User: The target is a bacterial cytidine deaminase, and the binder is a 64-residue minibinder.
Target sequence: MKVDDILIEKARQAREHAYAPYSGFKVGAALLAQNGEIYTGCNVENASYGLTSCAERNAVFKAVCAGERKFERLALVTDLVNPAAPCGACRQVLAEFAPDLTVIMANTRGEKRITTVRELLPYAFTPADLKEVSNSYRLIEQK
Starting binder sequence: SEFEELLEYFDDFFEEHEDEFGGSDENYMMFLRRFVEYRLEYGLEIEKIIEILLEEAKIILGNV

Backbone model:
Amino acid sequence: MKVDDILIEKARQAREHAYAPYSGFKVGAALLAQNGEIYTGCNVENASYGLTSCAERNAVFKAVCAGERKFERLALVTDLVNPAAPCGACRQVLAEFAPDLTVIMANTRGEKRITTVRELLPYAFTPADLKEVSNSYRLIEQK
Amino acid sequence: SEFEELLEYFDDFFEEHEDEFGGSDENYMMFLRRFVEYRLEYGLEIEKIIEILLEEAKIILGNV
């Protein structure tokens, strides 16, 4: 799909802005919303590693802050021979909004692999799981 | 997914009419956004959307 090549290029450009002084590992992300808008991000490391924010998370948060929460495709660009997948924490962040999101994992050498958030995190805790719990408590209270 | 099917259709349509749309990535994204808006927000049939986009391309790009 032509949009995937556009996403990869925008992710590649976003990667150039990564702040990765501790690992040297730079990641760019480009997120396609259902309305056709693209939101980019890069990783931003912190000396306190728990405060590090990945490229895909930053792209999602930018989109949400702009009022868009329906996502269709995400490109990630790294400079590894084998394109990197999102980390486990970021898989859960993606699953919150789009469990069926298509994830394009690309490098700067023309290699790509395509998967989905559901394949990367098949048993994610989701908003649907939370609603099911709440509905169960309501039914019990009525009895 | 339905969105992936829309993208595949749009790619063939855009390529078939590259002369009318201009081949730039900016034009691709502009008309893709319009295509998905007409389909997903307004519920228009694809054949009608095609007619609209070709007319919009004439107005936006073709009167140089």
The structures and binding effects discussed here are all computed, not measured. The first variant has one mutation, Leu40→His, in the binder's helix 2. What does it do?

Reply: It is predicted to be tolerated, with computed binding about level, so the starting design stays the working design. Leu40 packs against target Gln34, and His40 still does. Gln34 is polar, so this contact probably doesn't depend on a purely greasy partner.

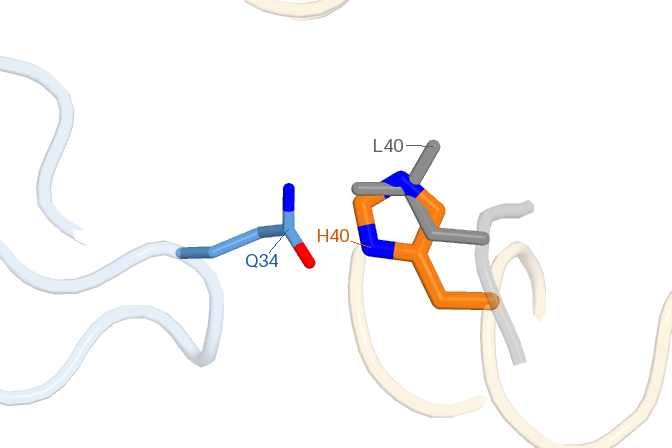
Leu40→His beside target Gln34, with the old side chain in gray, the new one in orange and the target in blue. In every panel, a dashed line is a polar contact in that particular model; the description keeps to bonds found in a majority of the models.

User: The next variant combines Asp11→Tyr in helix 1 with Arg33→Asn and Val36→Asn in helix 2. How does it fare?

Reply: It comes out far behind in the prediction and is dropped. In the working design, Asp11's side chain hydrogen-bonds to the backbone of target Lys2, Arg33 packs on Gly36 and forms a salt bridge with Glu37, and Val36 packs on Asn35. With the three mutations, the model no longer places the binder with confidence, so there are no new contacts to read. Losing Arg33's positive charge opposite Glu37 may contribute, but the three effects can't be separated.

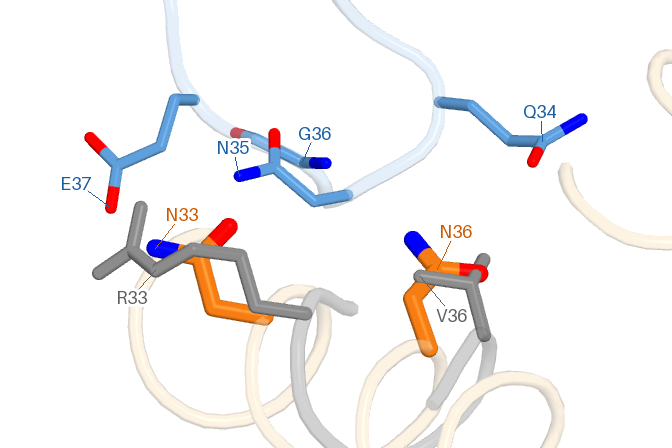
Arg33→Asn and Val36→Asn near target Gln34, Asn35, Gly36 and Glu37.

User: What about Leu32→Gln, Val36→Ala and Leu40→Gly, all in helix 2?

Reply: This variant is predicted to be strongly damaging, and the working design is unchanged. Before the mutations, Leu32 only grazes target Val3, Val36 packs on Asn35 and Leu40 packs on Gln34. Afterwards, the predicted placement is unreliable. All three mutations remove hydrophobic bulk or replace it with polarity, which probably weakens the helix's grip, though no single one can be blamed.

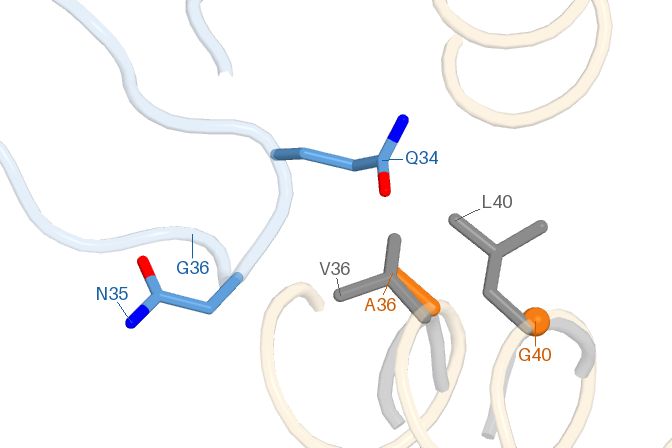
Val36→Ala and Leu40→Gly near target Gln34, Asn35 and Gly36, with the variant laid onto the earlier design's pose.

User: Now a single mutation in the middle of helix 2: Met29→Phe. Does another large hydrophobic residue work there?

Reply: No, computed binding goes down sharply, and Met29 stays. It packs on target Val3, Ile6 and Ile38, a hydrophobic patch. Phe29 is hydrophobic too, yet the model loses confidence in how the binder sits. Since greasiness is kept, the likelier problem is the fit of a rigid aromatic ring where a flexible chain sat.

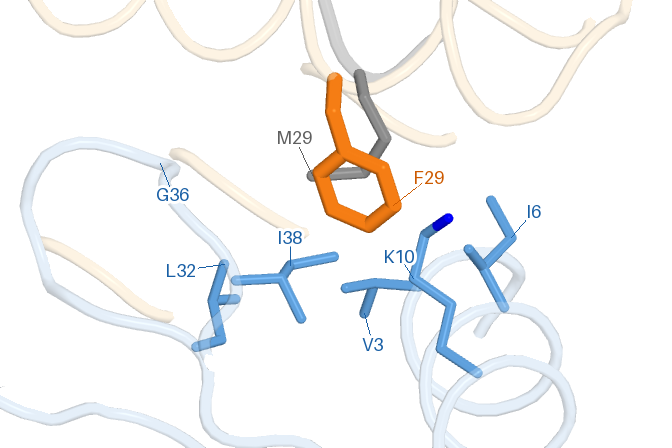
Met29→Phe near target Val3, Ile6 and Ile38.

User: And a smaller side chain at the same position, Met29→Thr?

Reply: That is also a much poorer predicted binder, so the working design keeps Met29. Thr29 is shorter and partly polar, so it probably can't fill the space against Val3, Ile6 and Ile38 as Met29 does. Again, no dependable placement emerges from the prediction.

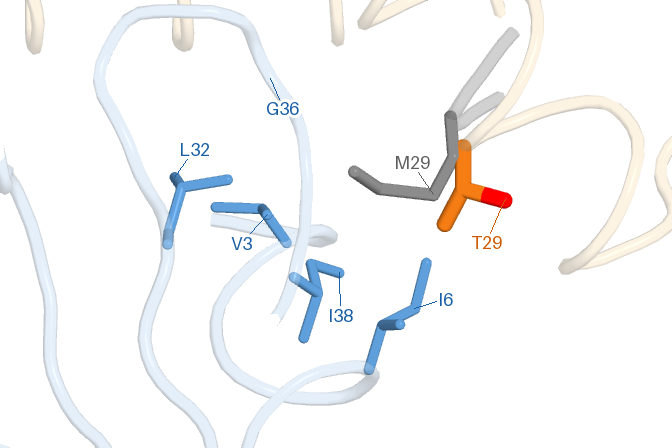
Met29→Thr near target Val3, Ile6 and Ile38.

User: The next variant joins Phe3→Tyr and Asp11→Glu in helix 1 with Met29→Ile in helix 2. These look like mild changes. Are they?

Reply: Not together: the variant is predicted to bind far worse, and none of the three is kept. Phe3 packs on target Leu32, Gln34 and Glu72, Asp11 hydrogen-bonds to the backbone of Lys2, and Met29 covers the hydrophobic patch. The variant has no trustworthy pose. Ile29 keeps the greasiness but changes the shape, which may matter, yet the other two mutations could be equally responsible.

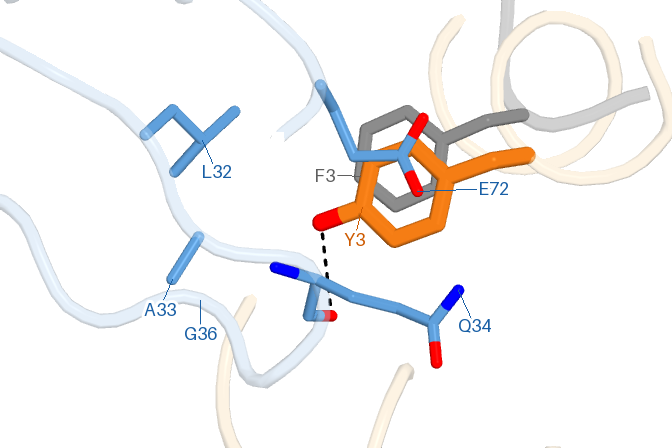
Phe3→Tyr near target Leu32, Gln34 and Glu72.

User: Arg33→His changes just one residue in helix 2. What happens?

Reply: This mutation is predicted to be strongly damaging, and Arg33 remains. Arg33 packs on target Gly36 and Glu37 and makes a salt bridge with Glu37. His33 is shorter and usually mostly uncharged, so it is probably a weak substitute for that charge pairing. The binder's modelled position is no longer reliable.

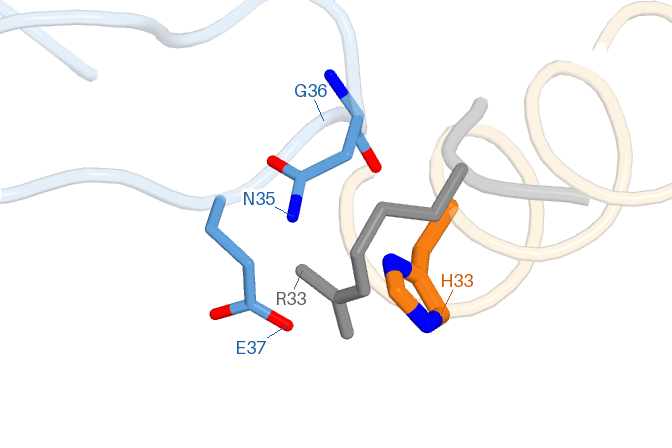
Arg33→His near target Asn35, Gly36 and Glu37.

User: Next is Glu8→Val, in helix 1. Does swapping a charge for a small hydrophobic residue matter?

Reply: Hardly: it is predicted to be tolerated, ranking about equal, and the working design keeps Glu8. Glu8 packs on target Met1, while Val8 just grazes it. Glu8 has no salt bridge to lose, which may be why its charge seems dispensable here.

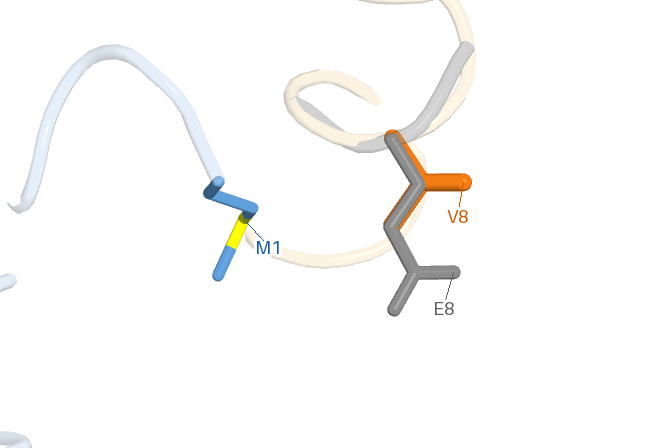
Glu8→Val beside target Met1.

User: The next variant has Asp11→Ile in helix 1, plus Asp25→Ser and Met29→Arg in helix 2. What is its outcome?

Reply: It falls far behind in the prediction, and the working design stands. Asp11's hydrogen bond to the Lys2 backbone, Asp25's packing on target Ile6 and Met29's hydrophobic contacts are all put at risk, and the model finds no convincing placement. A positive charge from Arg29 is probably unwelcome among Val3, Ile6 and Ile38, but this variant can't isolate that effect.

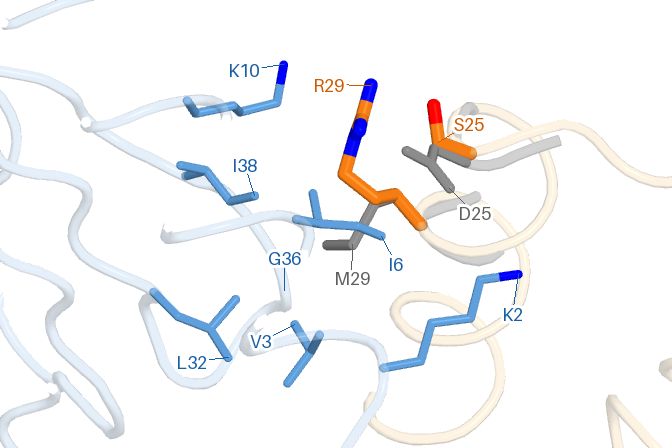
Met29→Arg and Asp25→Ser near target Lys2, Val3, Ile6 and Ile38, with the variant laid onto the earlier design's pose.

User: Position 29 again, alone: Met29→Pro?

Reply: It is predicted to bind much worse, and it is rejected. Proline disrupts helices, and this position lies within helix 2, so the mutation probably disturbs the helix as well as removing Met29's contacts with Val3, Ile6 and Ile38. The predicted complex is not dependable.

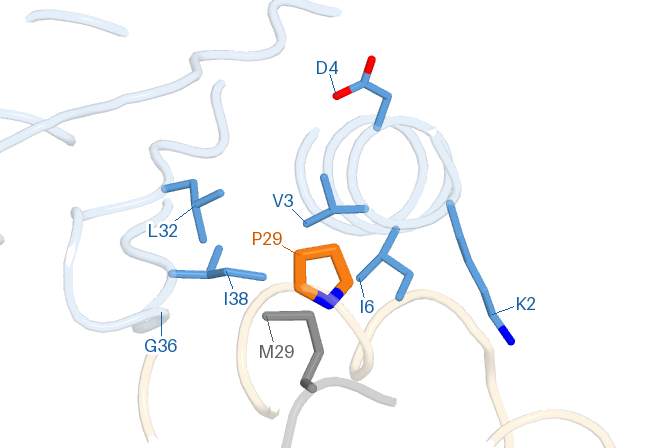
Met29→Pro near target Val3, Ile6 and Ile38, with the variant laid onto the earlier design's pose.

User: Glu4→Ile, in helix 1, replaces a charged residue with a hydrophobic one. How does that rank?

Reply: It is a poorer predicted binder, by a plain margin rather than a huge one, so Glu4 stays. Glu4 forms a salt bridge with target Arg73 and a hydrogen bond to Thr102. Ile4 can make neither, and has only glancing contact with Met1, Arg73 and Thr102. Losing the negative charge opposite Arg73 is the likely cost.

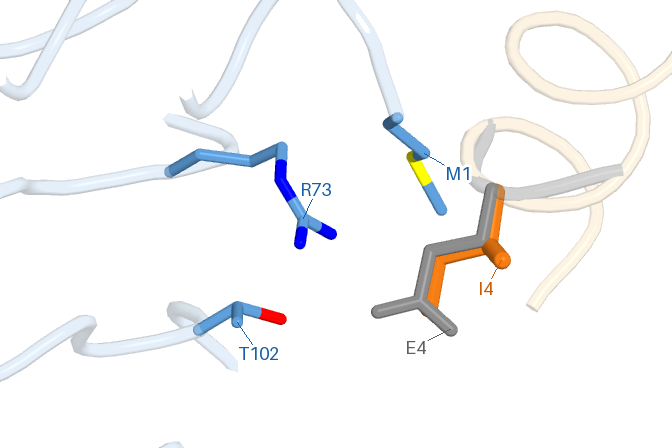
Glu4→Ile near target Met1, Arg73 and Thr102.

User: What does Val36→Leu do, in helix 2?

Reply: It is predicted to be advantageous, and Leu36 joins the working design. The contacts don't explain why: Val36 packs on target Asn35, whereas Leu36 only skims Gln34, Asn35 and Gly36, and Arg33 loses its packing on Glu37, though not the salt bridge. Leu36 is a larger hydrophobic residue, but how that helps is unclear.

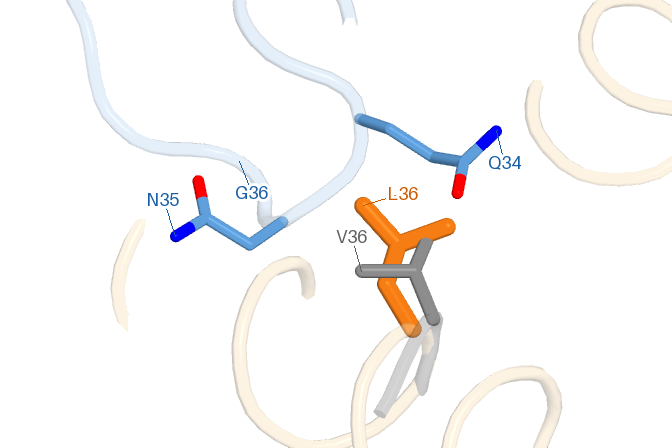
Val36→Leu near target Gln34, Asn35 and Gly36.

User: Building on that, the next variant has Glu18→Ser in helix 1, Glu37→Lys in helix 2 and Ile59→Glu in helix 3. Do these matter?

Reply: Computed binding goes up, and all three mutations are carried forward. None of the positions has a steady contact with the target before or after, so the interface offers no explanation. The mutations do alter the binder's charge and surface polarity, but the gain belongs to the set, not to any one of them.

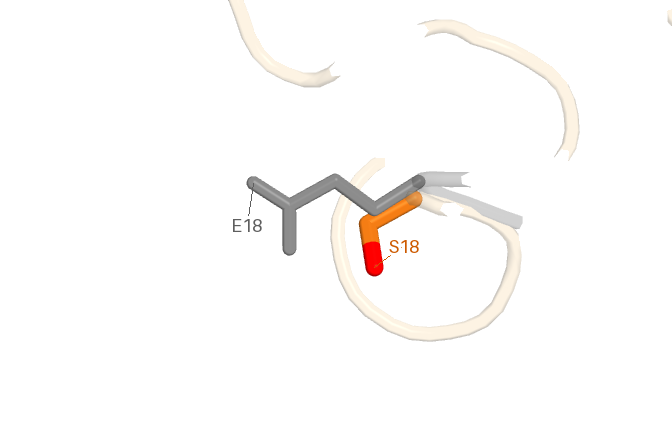
Glu18→Ser, with no target residue close enough to be drawn.

User: From this new working design, what happens with Glu4→Tyr in helix 1, Arg39→Tyr in helix 2 and Ile46→Pro in helix 3?

Reply: The variant is predicted to bind far worse, and the working design is unchanged. Glu4 now packs on target Met1 and keeps its salt bridge with Arg73. Tyr4 retains the Met1 contact but loses the salt bridge, and Glu8 also loses its packing on Met1. Residues 39 and 46 have no steady target contact, though a proline in helix 3 could disturb the fold, so the blame remains shared.

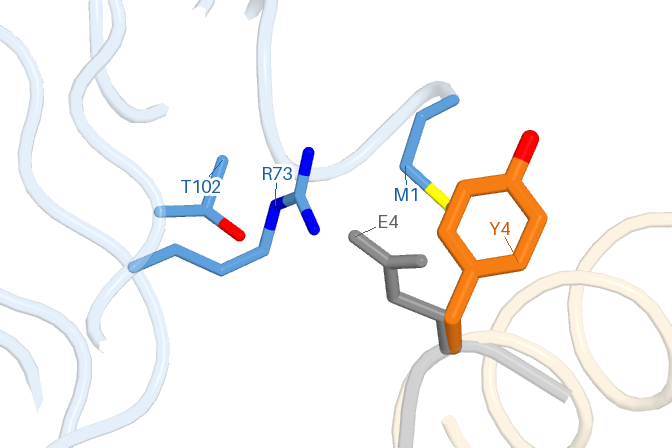
Glu4→Tyr near target Met1, Arg73 and Thr102.

User: And Glu4→Asp alone, which keeps the charge on a shorter side chain?

Reply: That is predicted to be tolerated, ranking about the same, and the working design retains Glu4. Asp4 still packs on Met1 and still forms the salt bridge with Arg73. Keeping the negative charge is probably what makes the swap harmless.

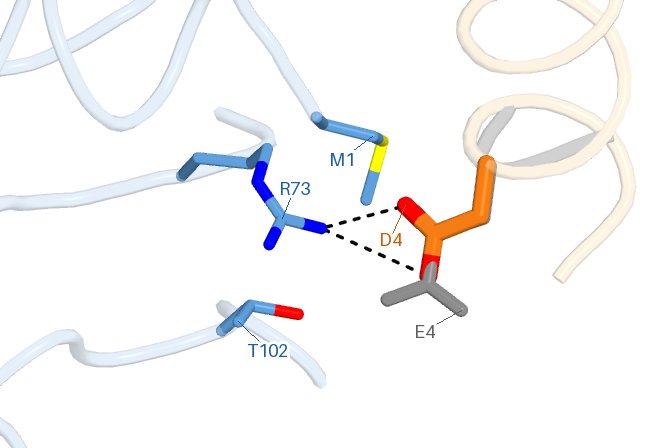
Glu4→Asp near target Met1, Arg73 and Thr102.

User: Now Asp11→Gln in helix 1, with Met29→Tyr and Leu36→Lys in helix 2?

Reply: Together they are predicted to be strongly damaging, and none is adopted. Asp11's hydrogen bond to the Lys2 backbone, Met29's hydrophobic packing and Leu36's light contacts give way to a pose the model can't settle. Tyr29 brings a bulky, partly polar ring to a greasy patch, a plausible problem, but not one this combination can prove.

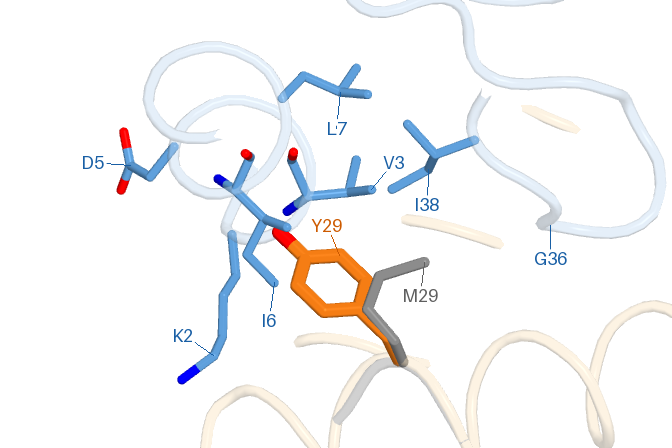
Met29→Tyr near target Val3, Ile6 and Ile38, with the variant laid onto the earlier design's pose.

User: Then Glu4→Ile in helix 1, with Leu36→Phe and Leu40→Phe in helix 2?

Reply: This variant comes out far behind in the prediction, leaving the working design as it was. Ile4 still packs on Met1 but loses the salt bridge with Arg73, a likely part of the cost. Phe36 touches only Gln34, lightly, and Phe40 packs on Gln34 as Leu40 does. How much each Phe contributes is unknown.

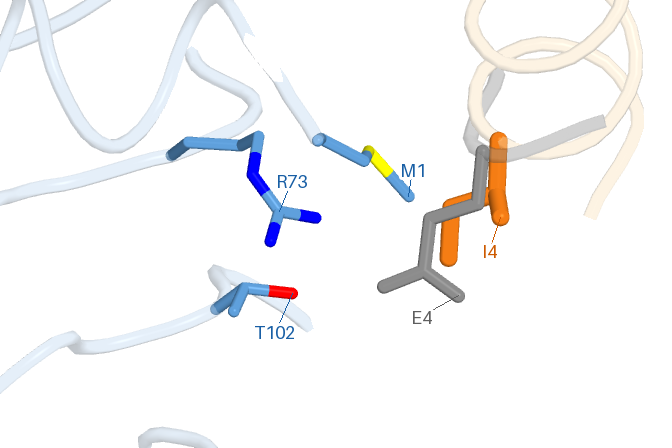
Glu4→Ile near target Met1, Arg73 and Thr102.

User: So which design is best overall?

Reply: The one carrying Val36→Leu, Glu18→Ser, Glu37→Lys and Ile59→Glu. It is predicted to bind far better than the starting design, with a confidently modelled interface.
Final binder sequence: SEFEELLEYFDDFFEEHSDEFGGSDENYMMFLRRFLKYRLEYGLEIEKIIEILLEEAKEILGNV

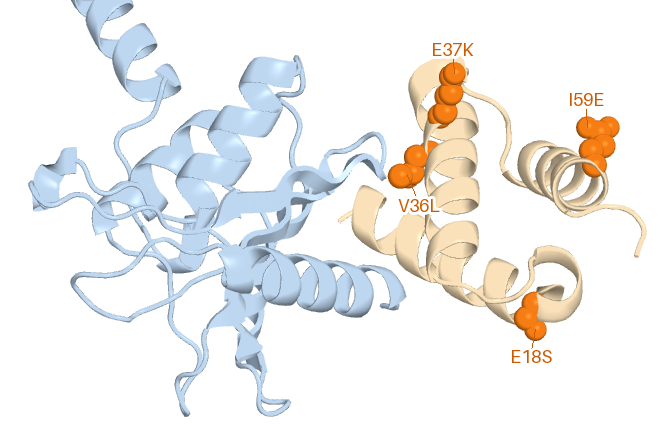
The whole final complex, with the target in pale blue, the binder in pale orange and the side chains that differ from the start as orange spheres.

User: What does this target want from a binder, then?

Reply: The predictions favor a hydrophobic centre flanked by well-placed charges. At the centre, Met29 covers target Val3, Ile6 and Ile38. Phe, Thr and Pro each fail there alone, so neither greasiness nor a smaller size is enough; Ile, Arg and Tyr fail only in combinations, which makes them less certain.

Around it, position 33 favors Arg, paired with target Glu37, and His is a poor stand-in. Position 4 favors an acid facing Arg73: Asp serves about as well as Glu, while Ile loses ground. Asp11, bonded to the Lys2 backbone, sits in several failed combinations but is never tested alone, so keeping it is prudent rather than proven. The same caution applies to Phe3, which packs on Leu32, Gln34 and Glu72, and to Asp25, which in the final model pairs with Lys2.

The edges are more forgiving. Position 8 accepts Val and position 40 accepts His, each at little predicted cost. Position 36 favors Leu over Val, for reasons the contacts don't show. Away from the interface, the changes at 18, 37 and 59 help as a set, so surface residues deserve attention too. Above all, the predictions advise against reshaping Met29 or giving up the charges at 4 and 33.